Client: The target is an acyl-ACP thioesterase N-terminal hotdog domain-containing protein from Acidobacteriota. Its site mixes greasy side chains with acids and arginines, so a binder has to cover nonpolar surface without stranding a charge.

The target sequence is: MKFSHSFRVSAEDIDTQGHVNNVAYVRWIQDVAVAHWFSATTETTREKYVWMVTRHEIDYKKQAFETEEIIVKTWVGEPTRISWERFTEIRRGEDLLVKARSVWCLIDRETLKPTRISKEMKELF

The starting nanobody is: QLQLVESGGGLVQAGGSMRLSCAASRNTDNYWVGWHRQAPGKQRELVAKILSRLPFYADSVKGRFTISRDNTKNTVYLQMNSLKVEDTAVYYCAATDVILGRTYWGQGTQVTVSS

Predicted complex (target, then binder):
Amino acid sequence: MKFSHSFRVSAEDIDTQGHVNNVAYVRWIQDVAVAHWFSATTETTREKYVWMVTRHEIDYKKQAFETEEIIVKTWVGEPTRISWERFTEIRRGEDLLVKARSVWCLIDRETLKPTRISKEMKELF
Amino acid sequence: QLQLVESGGGLVQAGGSMRLSCAASRNTDNYWVGWHRQAPGKQRELVAKILSRLPFYADSVKGRFTISRDNTKNTVYLQMNSLKVEDTAVYYCAATDVILGRTYWGQGTQVTVSS
């Protein structure tokens, strides 16, 4: 199931070169993933589990500028025993600005170690 | 350890505007910060929340309320326009740590909308 959010680029997102800072894109990729997880879970679940990102692969296609409306869309790919890949696209209208693949590892909060992604959890997204 | 202080509530006529502020005792970049409200006899409900630059709104307030953040003051604002009598409630600031999952609450501020 795809999850998306849109917002307008503001001056805080812009670096000294006049376009969106690379770190801002990483922040948006992580924020939309967190928002997706929160949208799909209860506080009880989040008290037991947390996700740790282990990898981001980010392709810049086109630059973005202040005042532009962008859409950040994210969805999950195939889970492994303890990890789950996630895809994110950042667009301006039909233009693809950024394409990303991330790998998230499921952590048990009590043990602080990787834990198995259950059948129930695979159905959340 | 995170302290939240709401301000800006009070009495306003229907159709009017009001801005609530939530000052945090430290930086909240990694928190969902937002507003919940509770009217007499009703359950507390989400009004709006913001993570970094990503705002979210309840359907009942979309287009009328705007949530925003000022990182230099560690403060989140809720601008409430076109207020209705049904917006009358105690408004609570809440911050949820996205890593730990823990939620911190303010003490609440009364918003009363008179007809």

Consultant: Every structure and binding outcome here is computed, not measured. Numbering runs sequentially along each chain, with no antibody scheme. Each step is compared with the template, the best design so far.

Client: Would G101N, in the binder's CDR3, disrupt binding?

Consultant: No, predicted binding improves greatly, and this becomes the template. Glycine only grazes the target's Glu43 and Arg109, whereas asparagine rests against its Arg46. A small polar side chain probably suits these charged surroundings, although binder Leu51 loses contact with target Asp31.

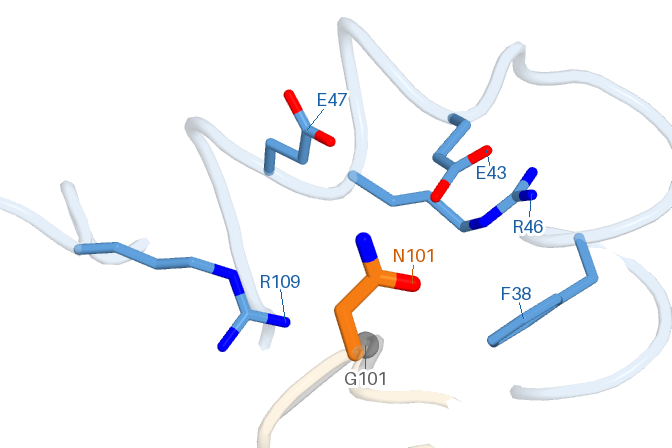
G101N near target Glu43, Arg46 and Arg109, with the old residue gray, the new one orange and target residues blue. Dashes in these pictures mark polar contacts in a single prediction; the text goes by what most predictions agree on, which may be fewer bonds.

Client: Describe how the variant with T96F and V98Q, both in CDR3, binds compared with the template.

Consultant: Far more weakly, by prediction. Binder Phe96 meets target Phe38 more fully than threonine does. However, Gln98 gives up valine's contact with target Val34, while keeping Phe38 and adding a backbone hydrogen bond to Arg109. Binder Asn101 also leaves target Arg46. The losses may outweigh the gains, but neither change can be blamed alone.

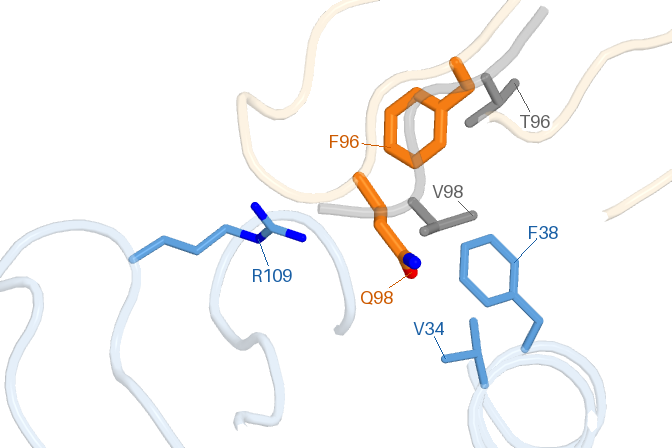
T96F and V98Q with target Val34, Phe38 and Arg109.

Client: Does the variant with L54N in CDR2 and N101Q hold on more tightly?

Consultant: Seemingly not; its predicted grip loosens sharply. In the template, Leu54 lies against the target's His5, Phe7 and Asp31, and Asn101 against its Arg46. The variant cannot be placed reliably, so its contacts are unknown. Losing leucine's greasy surface could matter, as could lengthening the amide.

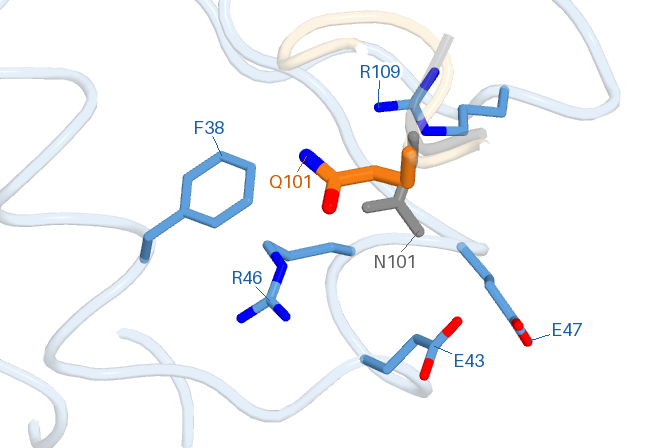
N101Q laid onto the template's pose, near target Glu43, Arg46 and Arg109.

Client: How does the variant with N30L and W32M, in CDR1, stack up?

Consultant: Behind the template in predicted binding. Binder Asn30 hydrogen-bonds to target Arg27, which leucine merely brushes. Binder Trp32 covers the target's Ala35 and Phe38, while methionine reaches only Phe38. Either the missing bond or the missing ring could account for the decline.

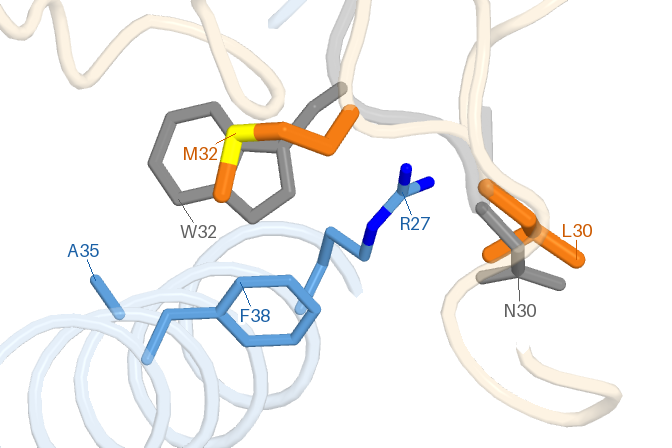
N30L and W32M with target Arg27, Ala35 and Phe38.

Client: With R53K in CDR2 and N101F, does the nanobody bind more tightly?

Consultant: No, it is predicted to bind much less tightly. Binder Arg53 touches the target's Phe7, hydrogen-bonds to its Ser10 and Arg8 backbone, and forms a salt bridge with its Asp13. Lysine keeps the charge with fewer hydrogen-bonding options, while phenylalanine replaces the amide beside target Arg46. No dependable pose emerges, and this step cannot separate the two effects.

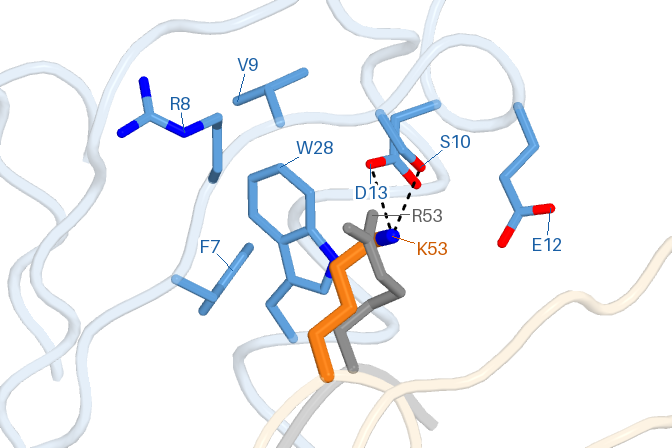
R53K with target Phe7, Arg8, Ser10 and Asp13.

Client: Would S52D with P55L, both in CDR2, disrupt binding?

Consultant: Yes, modelled binding is badly disrupted, and the pose is uncertain. Binder Ser52 hydrogen-bonds to target Asp31, so aspartate there might set two negative charges together. Binder Pro55 touches target His5 and shares a backbone hydrogen bond with it; leucine could also alter that part of the loop.

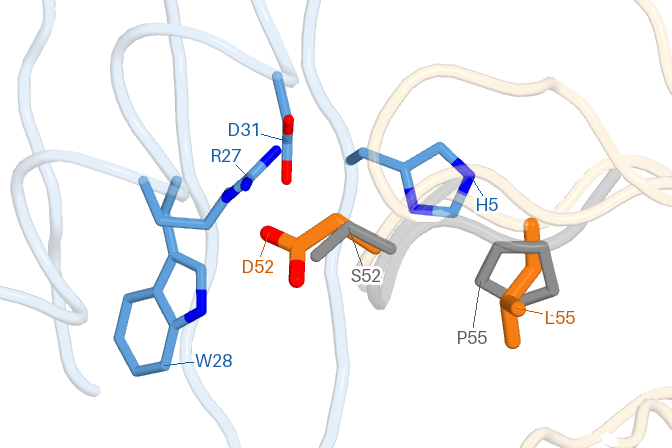
S52D and P55L laid onto the template's pose, near target His5 and Asp31.

Client: Describe how L51N, alone in CDR2, compares with the template.

Consultant: It is expected to bind far more weakly. Binder Leu51 sits against Val34 on a target helix. Asparagine is similar in size but polar, so although the variant has no trustworthy pose, the likely lesson is that this spot needs nonpolar contact.

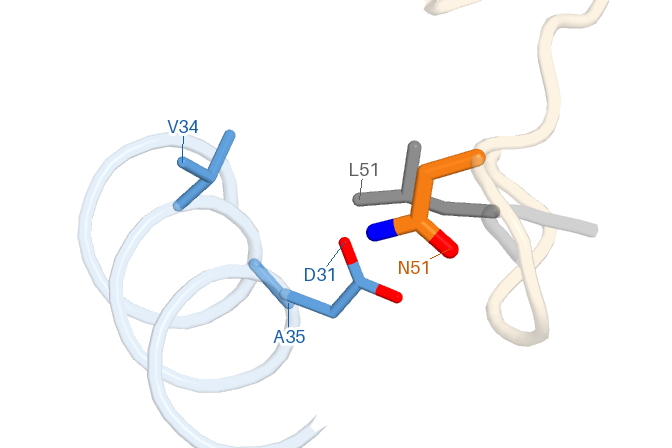
L51N with target Asp31, Val34 and Ala35.

Client: Does the N101Y variant hold on more tightly?

Consultant: Seemingly not; its computed grip loosens. Tyrosine keeps asparagine's contact with target Arg46 and spreads onto the target's Phe38, Glu43 and Glu47. Those added contacts do not explain the drop, though covering charged groups with a ring may cost them favorable interactions with water.

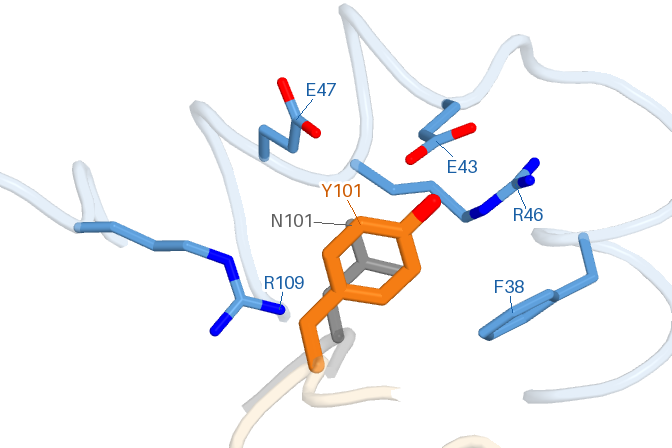
N101Y with target Phe38, Glu43, Arg46 and Glu47.

Client: How does V98T with N101G stack up against the template?

Consultant: Far behind it, the prediction says. Binder Val98 touches both Val34 and Phe38 of the target, but the more polar threonine retains only Val34. Restoring glycine gives up target Arg46 for glancing contact with Glu43 and Arg109. That undoes the earlier gain, so threonine's own share is unclear.

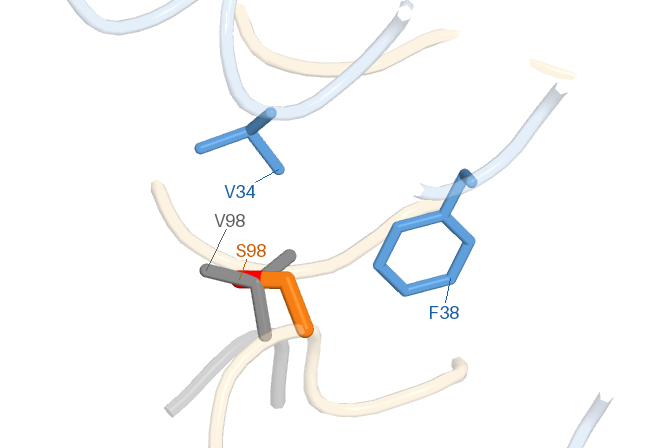
V98S with target Val34 and Phe38.

Client: Before weighing that pair, consider S52K with V98S. Does that variant bind more tightly than the template?

Consultant: No, far less tightly in the prediction, with no reliable placement. Lysine might seem a partner for target Asp31, but it is much longer than the serine that bonds there. Serine at binder position 98 removes greasy surface facing the target's Val34 and Phe38. Either could hurt. Like V98T with N101G, this pair is not carried forward.

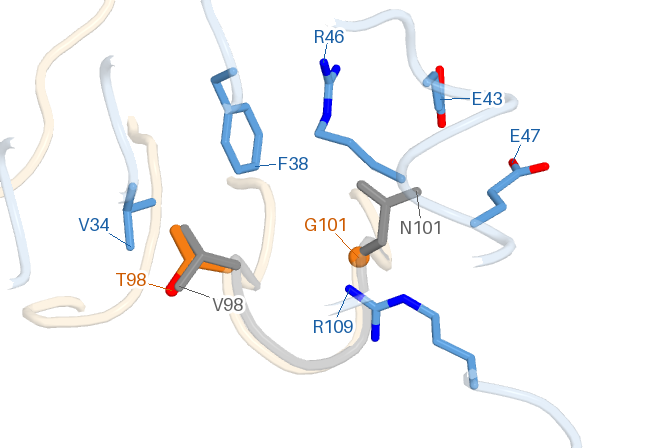
V98T and N101G with target Val34, Phe38 and Arg46.

Client: Would P55K in CDR2 with I99F in CDR3 disrupt binding?

Consultant: No, predicted binding improves, and both changes join G101N in the template. The two positions keep their backbone hydrogen bonds, to target His5 and Arg109 respectively, though proline's packing against His5 goes. Elsewhere, binder Leu51 regains target Asp31, binder Ser52 meets target Arg27, and binder Leu54 leaves target Phe7. The loops may settle better, but neither change can take the credit alone.

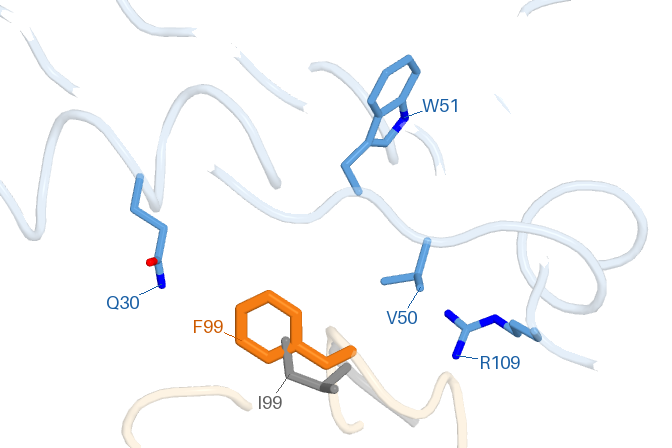
I99F with target Gln30, Val50, Trp51 and Arg109.

Client: Describe how N101F alone binds compared with this template.

Consultant: Much more weakly, as modelled. Phenylalanine touches the target's Glu43 and Glu47 as well as asparagine's partner Arg46, and binder Ser52 loses target Arg27. As with tyrosine, a ring seems poorly suited among these charges. This change might also explain the earlier decline when it is paired with R53K.

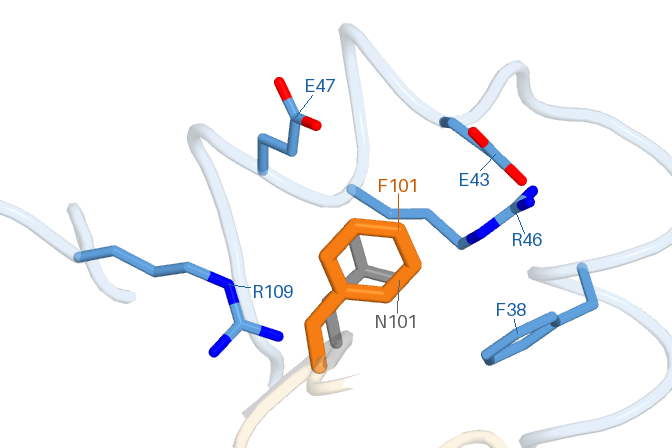
N101F with target Glu43, Arg46 and Glu47.

Client: Does the L51D variant hold on more tightly?

Consultant: Seemingly not; its predicted grip is far looser, and its position is unresolved. The template's Leu51 contacts target Asp31 and Val34, so aspartate would bring a negative charge beside an acid and a greasy side chain. Together with L51N, this suggests that leucine's nonpolar surface matters.

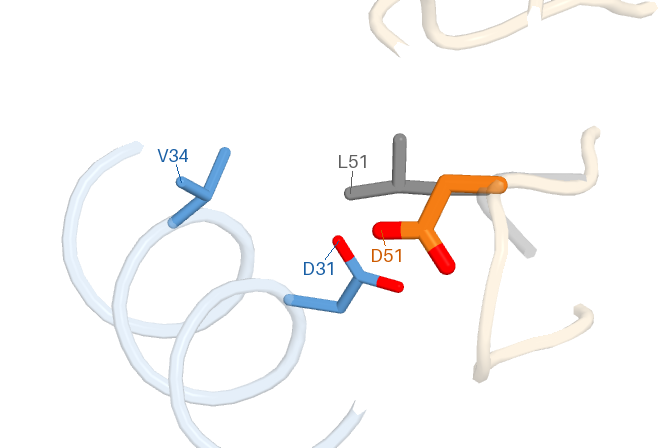
L51D laid onto the template's pose, with target Asp31 and Val34.

Client: How does L100M with N101Q, in CDR3, stack up?

Consultant: Far behind in computed binding. Glutamine adds a hydrogen bond to target Arg46 and touches Arg109, and binder Asn71 gains a hydrogen bond to target Glu12. However, Met100 lacks leucine's backbone bond to target Arg109, and binder Ser52 loses target Arg27. That backbone bond may matter more than the additions, though neither change is tested alone.

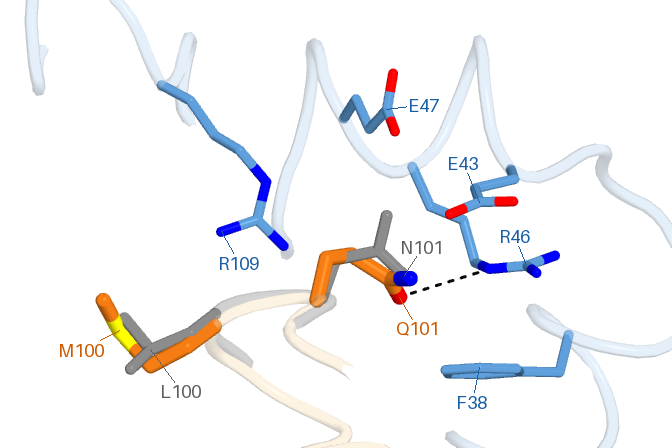
L100M and N101Q with target Arg46 and Arg109.

Client: Does the variant with S52I and N101Y bind more tightly?

Consultant: No, it is expected to bind far less tightly, and no credible pose appears. Isoleucine has no hydroxyl to replace serine's bond to target Asp31, and it may crowd target Arg27. Tyrosine in place of asparagine beside target Arg46 is already unfavorable on an earlier template, so both may contribute.

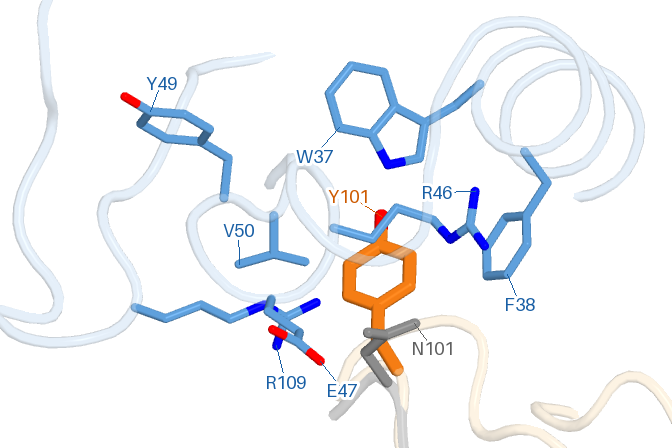
N101Y laid onto the template's pose, near target Phe38, Arg46 and Glu47.

Client: Would W32F with R53K disrupt binding?

Consultant: No, it enhances predicted binding, and both changes enter the template. Binder Phe32 covers target Ala35 and Phe38, as tryptophan does. Lys53 keeps arginine's contacts with the target's Phe7 and Trp28 and its salt bridges to Glu12 and Asp13, while trading a hydrogen bond to the Arg8 backbone for one to Ser10. Binder Leu54 regains target Phe7 and binder Phe99 reaches target Val34, though binder Ser52 leaves target Arg27. Smaller side chains of similar chemistry may allow a closer fit, but the gain belongs to the pair.

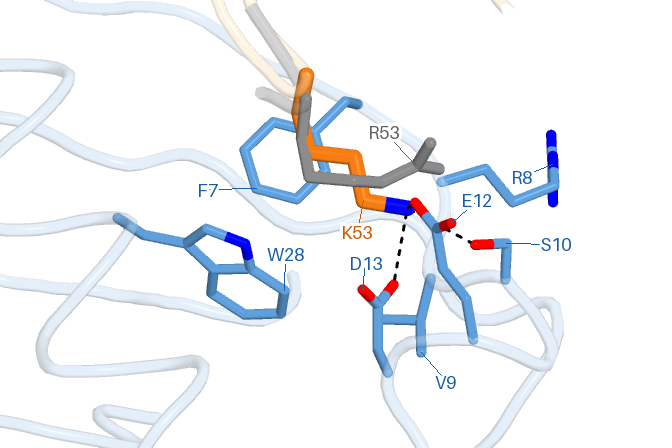
R53K with target Phe7, Ser10, Glu12, Asp13 and Trp28.

Client: Which design comes out best overall?

Consultant: The one carrying W32F, R53K, P55K, I99F and G101N. Its predicted binding is far better than the start's, and its interface is modelled with confidence.

Its sequence is: QLQLVESGGGLVQAGGSMRLSCAASRNTDNYFVGWHRQAPGKQRELVAKILSKLKFYADSVKGRFTISRDNTKNTVYLQMNSLKVEDTAVYYCAATDVFLNRTYWGQGTQVTVSS

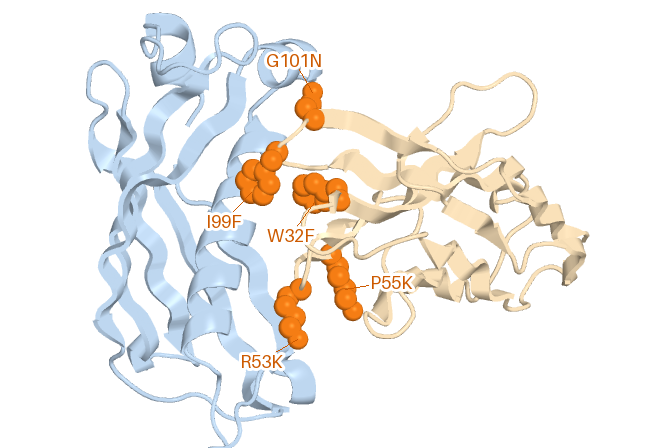
The whole final complex, with the target pale blue, the binder pale orange and side chains that differ from the start as orange spheres.

Client: What does this target want from a binder?

Consultant: The predictions favor nonpolar cover for the target's helical patch of Val34, Ala35 and Phe38, supplied by an aromatic ring at binder position 32, leucine at 51 and valine at 98. Binder Leu54 and Phe56 cover the neighboring target strand around Phe3, His5 and Phe7.

Around that core, they favor a positive charge at binder position 53 for target Glu12 and Asp13, and compact polar side chains elsewhere: Asn30 for target Arg27, Ser52 for target Asp31 and Asn101 for target Arg46. Backbone hydrogen bonds tie binder position 29 to target Arg27, 55 to His5, and 99 and 100 to Arg109.

The clearest things to avoid are asparagine or aspartate at binder position 51 and aromatic rings at 101. Paired changes also argue, less firmly, against bulk or charge at 52 and polar residues at 54 or 98. In these predictions, matching the local chemistry counts for more than touching more of the target.